The starting design is an antibody Fv, a paired heavy and light variable domain, set against Immunity protein 50 from Bacillales (the sequence may be one domain of it). Nothing here has been made or tested in a laboratory: the structures and the binding outcomes are all computed.

Target: MFIQFDEYELLKLFESEPVTIGEKEAGVFIYSKTDSFGFKLVMTFSIYEKECSLSLNHHSYETPIFDVKLKDVERISCNYKQLKIQRNNSEKCIEAIFKPNFSLNILNL

Starting design: VH: EVQLVESGGGLVQPGGSLRLSCAASGFSSRFTLLNWVRQAPGKGLEWVSYIFIAIRYKYYADSVKGRFTISRDNAKNSLYLQMNSLRAEDTAVYYCAREYIDLFTDDGGYYIDYWGQGTLVTVSS VL: DIVMTQSPLSLPVTPGEPASISCRSSQSLLIRSGNYGLDWYLQKPGQSPQLLIYLASKRDSGVPDRFSGSGSGTDFTLKISRVEAEDVGVYYCMQNLKGYTFGQGTRLEIK

Modelled complex:
């Protein structure tokens, strides 16, 4: 089993191609986007390991402002302003909002 | 200032085992691959393996698959290479190398920008 | 595996003169950003390798501008506009698309 996601929808939300680690078939992707304040949201996932991390970064900090690691990820989905990361217990997810600025809803973990 | 210091090299007989260590410091980015690269005496460079820090992913050269295991101790900031079933052709200087992933430019590139001093592994009867 | 072939393997150069090293890959090194996954390293005598050029043409921080990289597809070149004594060593190209593979190395020596 592997993480379900749509490359086209992620490209529309992140507005950039992902960085891949190894061959594309290895299924390890890094998507990132920088907001107008210089904060960079980075989503890293392995479709076969079913792991996803989400971090918020800024060049002024040596470490991420936050760094959330999720296991047992089933689906990564999005629309034009929002990213959802869903685990096997489908009622709980992490939500990242891209507009107007980055914000994160982690209460449903 | 990135620093990478390898240790654990030595003389071992064919079929033996050896564990290399790399103490890594001076970088905080999670978007890093840690590599082992080797160089047989008088020969060129040969990539061996890398491990991704941010998420569980490892990759190996075909010549070492099934014999070598790369691992990392996050608490100690240490990289390891467990080498089993060693052969004469594994004789080399083994380098630990940091590979940076640049997420702040549109170039989309990553590259090995720091190398350790190397540690010598000799496999002979 | 992507095979990397360098030429020449030995390059004696008079100080102050230009040098050129060729690297050919068995398949295209184009990445999705439109750059090429081709890096150049220098290993000076008795030292570890050091990065010179990444993405075929970009100089690493602190690398003198007499070093330049170019090329596309499968054919890449490292040029040194004026060789200095400190440039002695073995130059390697490396692809980073599919596993990593190095060229055989080019030994640059002063005549």

Heavy-chain residues carry the prefix H:, light-chain residues L:, and target residues none. Numbering runs sequentially along each chain.

The heavy chain makes most of the contact, lying across the target's strands. In CDR-H2, H:F52 and H:Y57 cover a nonpolar patch around I21 and V28, while H:R56 pairs with E49 and E51. CDR-H1 reaches V42, E62 and D67, and CDR-H3 meets V19, I30 and K40. Each step tries one or more swaps on the working design, the best so far.

## Step 1: H:F31 and L:R32

H:F31 in CDR-H1 rests on V42, and L:R32 in CDR-L1 grazes E17. What does H:F31→K + L:R32→Y do to binding?

It is predicted to weaken binding, and the pair is dropped. The complex cannot be placed with confidence, so the new contacts are unknown. A charged lysine may suit nonpolar V42 poorly, but either swap could be responsible.

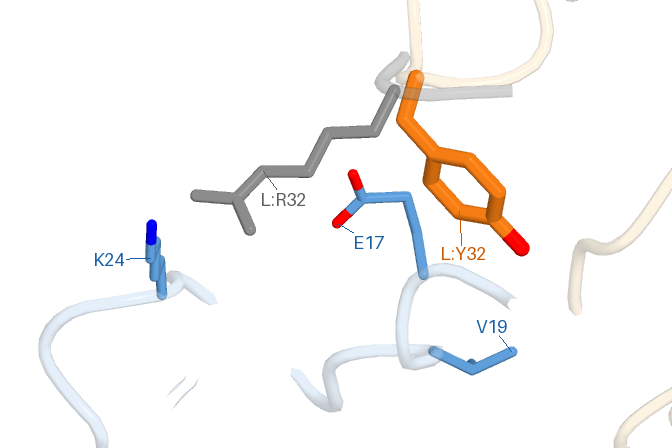
L:R32→Y is shown with E17, V19 and K24, the old side chain in gray, the new one in orange and target residues in blue. Each close-up shows one of several predicted models, with close polar atoms joined by dashes; the text goes by what most predictions agree on, which may be fewer bonds.

## Step 2: L:R32

How is the energetic favourability of binding affected by L:R32→G, which removes the side chain that brushes E17?

It is predicted to be about the same, so arginine stays. Glycine makes no lasting contact, and elsewhere H:S28 loses its hydrogen bond to E62 and H:L103 its packing on K40. The arginine seems to contribute little.

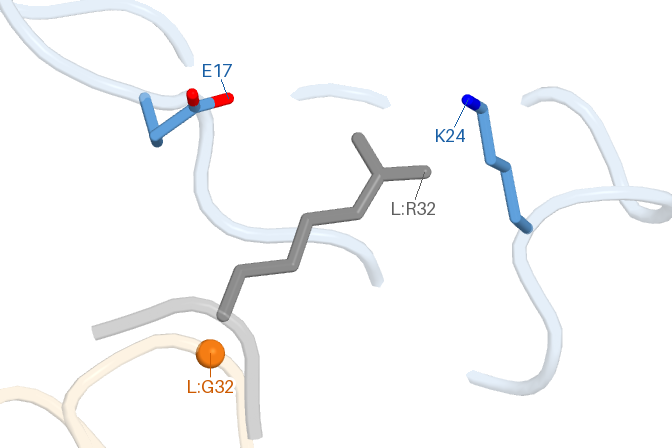
L:R32→G is shown with E17 and K24.

## Step 3: H:I101

H:I101 in CDR-H3 lightly touches V19, I21 and I30. Is H:I101→V predicted to improve on the working design?

No, the two are roughly equal, and isoleucine is retained. Valine still skims I21 and I30 but no longer reaches V19. With contact this light, one carbon fewer probably matters little.

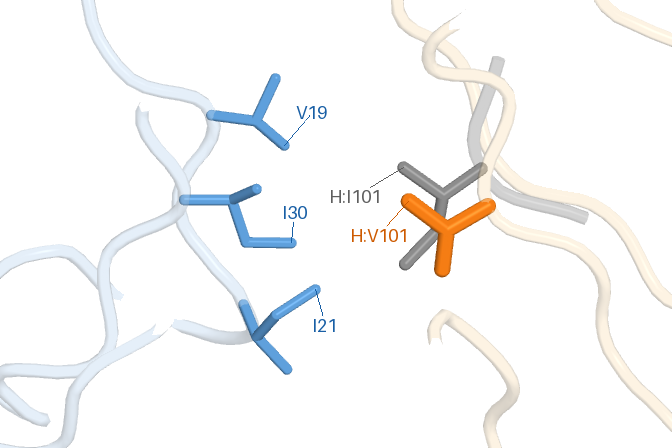
H:I101→V is shown with V19, I21 and I30.

## Step 4: H:I55 and H:R56

In CDR-H2, H:I55 lies against T44, F45, S46, E51 and C52. H:R56 forms salt bridges with E49 and E51, plus a backbone hydrogen bond to E51. Were the binder to carry H:I55→L + H:R56→T, how would it fare?

It is predicted to bind better, and becomes the working design. Leucine covers much the same surface, apart from C52. Threonine gives up the salt bridges but keeps the backbone bond and adds another hydrogen bond to E51. H:Y110 also gains a bond to the G22 backbone. A short polar side chain may be cheaper to hold in place than a flexible arginine, though the credit belongs to the pair.

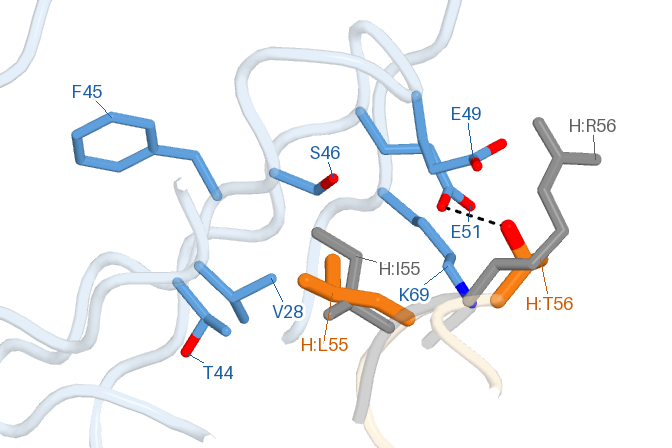
H:I55→L + H:R56→T is shown with T44, F45, S46, E49 and E51.

## Step 5: H:L33

H:L33 in CDR-H1 only just reaches I21. Does H:L33→I make the binder less effective?

Yes, less effective by prediction, so leucine stays. Isoleucine packs more fully on I21, so the contacts do not explain the loss. Its branch near the backbone may fit the binder's own structure less well.

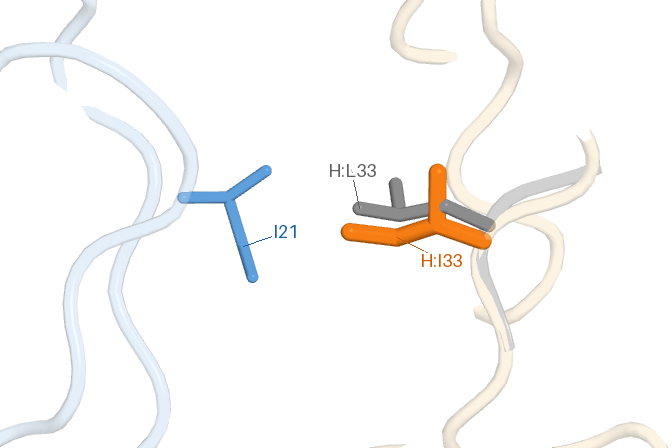
H:L33→I is shown with I21.

## Step 6: H:F104 and L:S33

H:F104 in CDR-H3 now leans on K40 and H59, while L:S33 in CDR-L1 has no lasting contact. True or false: with H:F104→W + L:S33→R, the binder no longer binds as well as the working design?

False; it is predicted to bind better, and both swaps are carried forward. Tryptophan spreads over K40, N57, H58 and H59, while the arginine finds no steady partner. The larger ring is the likelier cause, since it suits a broad, partly polar surface, but neither swap is tried alone.

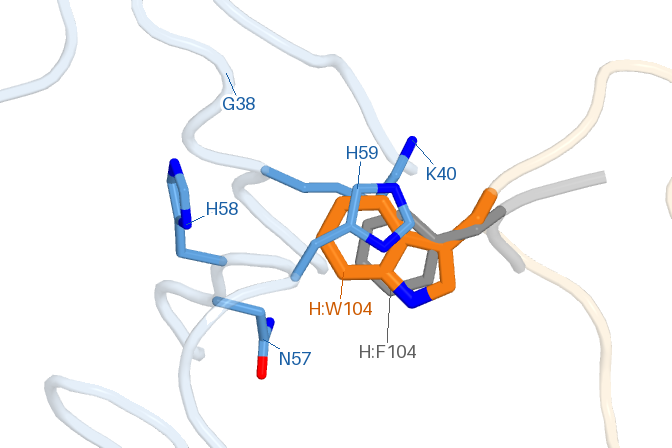
H:F104→W is shown with K40, N57, H58 and H59.

## Step 7: H:F52 and H:L103

H:F52 sits among I21, V28, I30 and T44. H:L103 contacts I30, K40 and V42, and its backbone hydrogen-bonds to K40. What does H:F52→W + H:L103→N do to binding?

It greatly weakens predicted binding, and the pair is discarded. No reliable arrangement of the complex emerges. Tryptophan may crowd the nonpolar patch, and asparagine may put a polar amide against I30 and V42; the two effects cannot be separated.

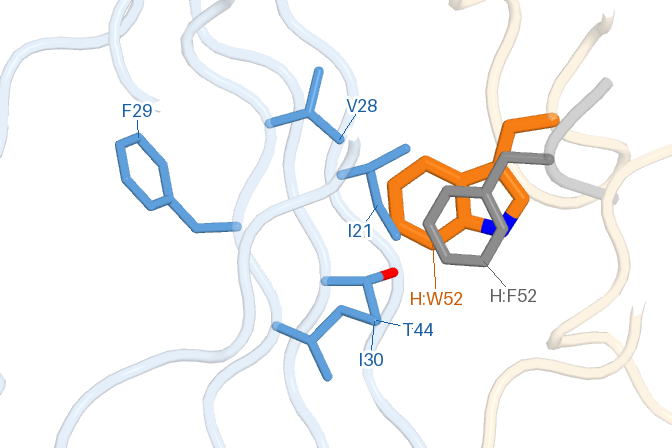
H:F52→W is shown with I21, V28, I30 and T44.

## Step 8: H:R30

H:R30 in CDR-H1 forms a salt bridge with D67 but also lies near the positive K69. How does H:R30→Q affect the favourability of binding?

It goes up in the prediction, and glutamine joins the working design. The new side chain hydrogen-bonds to N57. Meanwhile H:L103 gains contact with V19, and H:F31 leaves V42. A neutral amide avoids repulsion from K69, which together with the new bond plausibly outweighs the lost salt bridge.

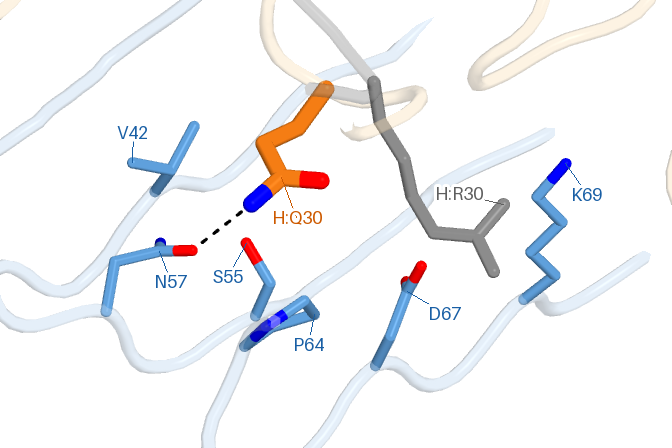
H:R30→Q is shown with N57, D67 and K69.

## Step 9: H:F31 and H:L103

H:F31 now rests on N57, and H:L103 on V19, I30 and V42, with its backbone bonded to K40. Is H:F31→L + H:L103→Y predicted to be an improvement?

No, it is a setback, and neither swap is kept. The new leucine contacts I30 and V42. Tyrosine keeps the backbone bond and lies on K40 and V42, but leaves V19 and I30, while H:Q30 loses its bond to N57. Either loss could matter, and position 103 may prefer a compact nonpolar side chain.

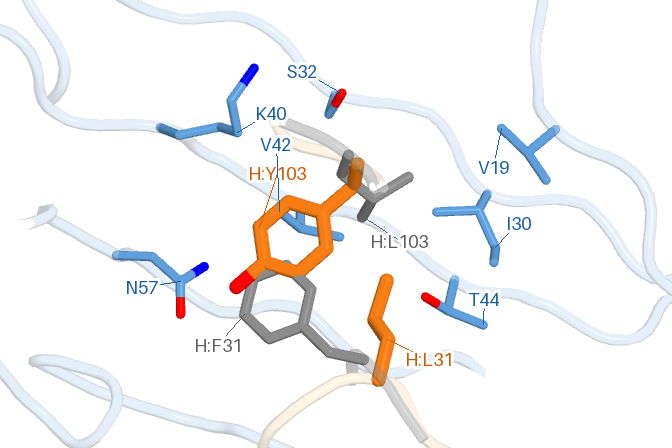
H:F31→L + H:L103→Y is shown with V19, I30, K40, V42 and N57.

## Step 10: H:G109 and H:Y110

In CDR-H3, H:G109 has no steady contact. H:Y110 covers V19 and I21 and hydrogen-bonds to the backbone of T20 and G22. How would a binder carrying H:G109→A + H:Y110→K fare?

It is expected to be on par with the working design, which stands. Alanine makes no lasting contact, and lysine keeps only I21. A new salt bridge between L:K98 and E23 may offset the lost hydrogen bonds.

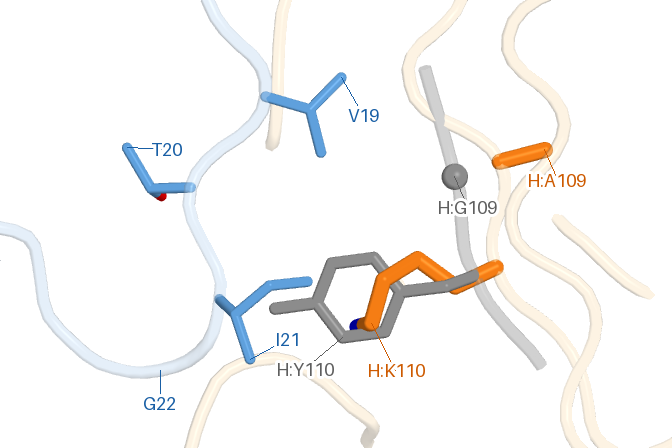
H:G109→A + H:Y110→K is shown with V19, T20, I21 and G22.

## Step 11: H:G108 and L:R32

H:G108 in CDR-H3 has no stable partner, while L:R32 now forms a salt bridge with E17. Does H:G108→Q + L:R32→G make the binder less effective?

No; it is predicted to be about equally effective, and the pair is not adopted. Glutamine settles on V19 as H:L103 leaves it, and the salt bridge disappears. As in step 2, the arginine appears dispensable.

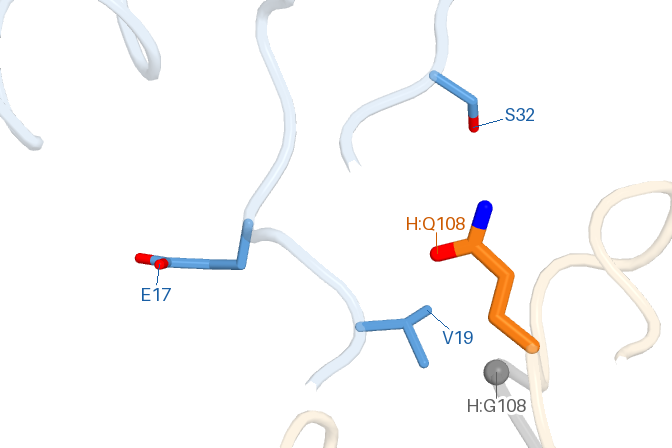
H:G108→Q is shown with E17, V19 and S32.

## Step 12: H:G108

Here only the glycine, which makes no steady contact, is replaced. True or false: with H:G108→Q, the binder no longer binds as well as the working design?

False; predicted binding is about as good, and glycine remains. Glutamine again takes over V19 from H:L103, so the swap seems merely to trade contacts. The similar result with and without L:R32 suggests that the E17 salt bridge adds little.

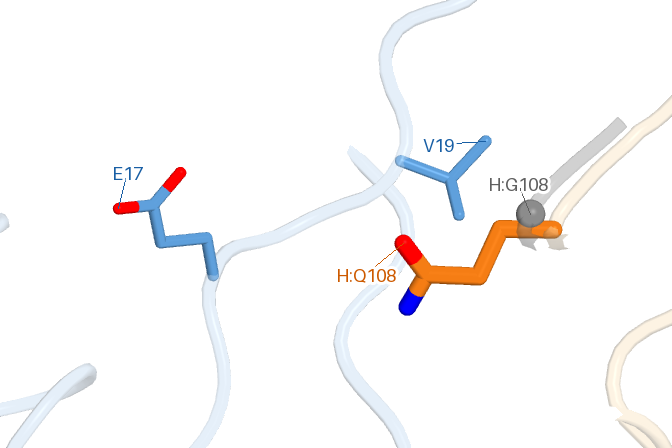
H:G108→Q is shown with E17 and V19.

## Step 13: H:Q30 and H:Y57

H:Q30 hydrogen-bonds to N57, and H:Y57 in CDR-H2 spans I21, A26 and V28. What does H:Q30→S + H:Y57→L do to binding?

It is predicted to weaken binding, so both swaps are set aside. Serine touches V42 and bonds to S55, while leucine reaches only V28. The light chain gains polar contacts with E17, P18 and E23, but H:S28 loses E62, H:Y50 loses I21 and H:W104 loses N57. Thinner cover of the nonpolar patch is a plausible cause, though serine may share the blame.

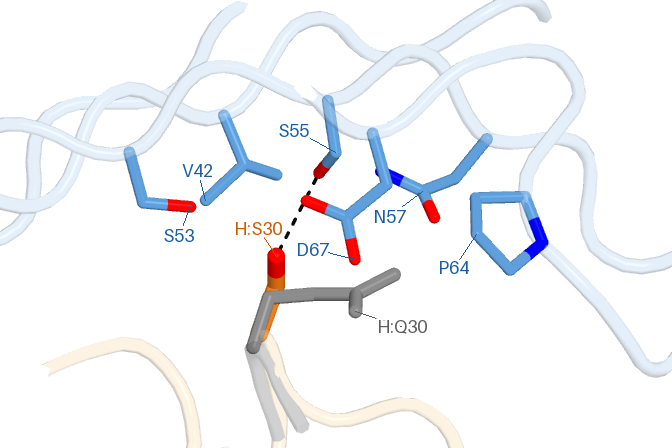
H:Q30→S is shown with V42, S55 and N57.

## Step 14: H:L33

H:L33 still makes only glancing contact with I21. How is the favourability of binding affected by H:L33→F?

It is predicted to go down, and leucine is kept. The ring packs on I21, but H:Y50 loses that residue, H:I101 loses I30 and H:L103 loses V19. The added bulk may push neighbouring loops out of position.

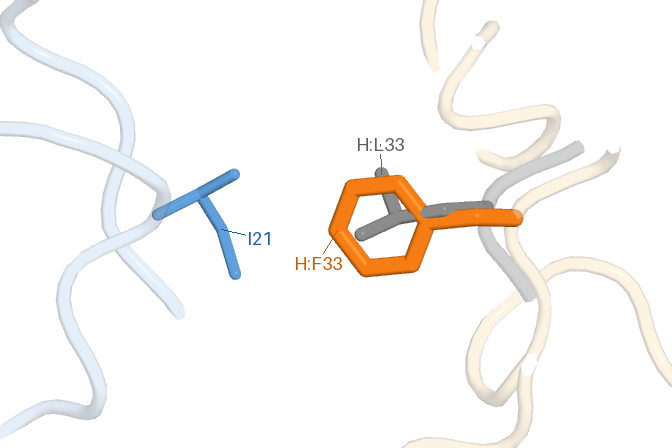
H:L33→F is shown with I21.

## Step 15: H:L33

Is H:L33→N, which puts a polar side chain in place of the leucine grazing I21, predicted to be an improvement?

No, it is computed to bind less well, and leucine remains. Asparagine also just skims I21. H:Y50 gains a hydrogen bond to the G22 backbone, while H:I101 loses I30. Since isoleucine, phenylalanine and asparagine all fall short, leucine's shape and nonpolar character probably help support the surrounding loops.

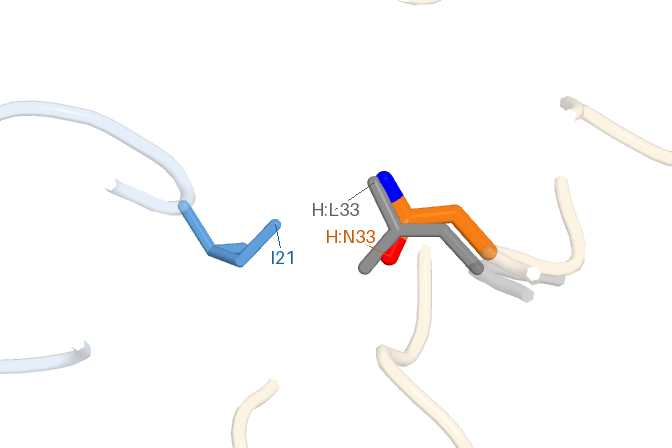
H:L33→N is shown with I21.

## The resulting design

The best design overall carries H:R30→Q + H:I55→L + H:R56→T + H:F104→W + L:S33→R. It is predicted to bind far better than the starting design, with a confidently modelled interface.

Final design: VH: EVQLVESGGGLVQPGGSLRLSCAASGFSSQFTLLNWVRQAPGKGLEWVSYIFIALTYKYYADSVKGRFTISRDNAKNSLYLQMNSLRAEDTAVYYCAREYIDLWTDDGGYYIDYWGQGTLVTVSS VL: DIVMTQSPLSLPVTPGEPASISCRSSQSLLIRRGNYGLDWYLQKPGQSPQLLIYLASKRDSGVPDRFSGSGSGTDFTLKISRVEAEDVGVYYCMQNLKGYTFGQGTRLEIK

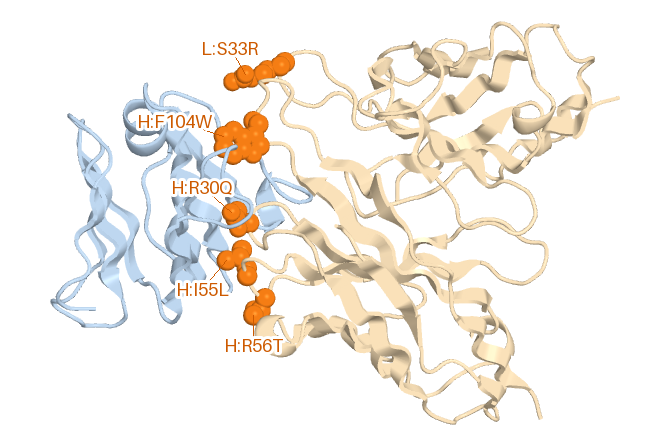
The whole final complex is shown with the target in pale blue, the binder in pale orange and the side chains that differ from the start as orange spheres.

## What does this target want from a binder?

The predictions favour nonpolar cover of the patch formed by I21, V28, I30 and V42, supplied by H:F52, H:Y57 and H:L103, with leucine at H:33 in support. Beside it, they favour H:L55 along T44 to S46 paired with a short hydrogen-bonding H:T56 at E51. A neutral amide at H:30 suits N57, and a broad aromatic ring at H:104 appears to suit K40 and N57 to H59.

Salt bridges seem less valuable here, since those to E17, E49, E51 and D67 can each be given up in designs predicted to bind as well or better. The tested swaps at H:101, H:108, H:109 and H:110 change little.

The predictions argue against positive charge at H:30, near K69, and against replacing H:L33 just to gain contact. Changing H:F31, enlarging H:F52, shrinking H:Y57 or making H:L103 polar or bulky also looks risky, although that evidence comes only from paired swaps.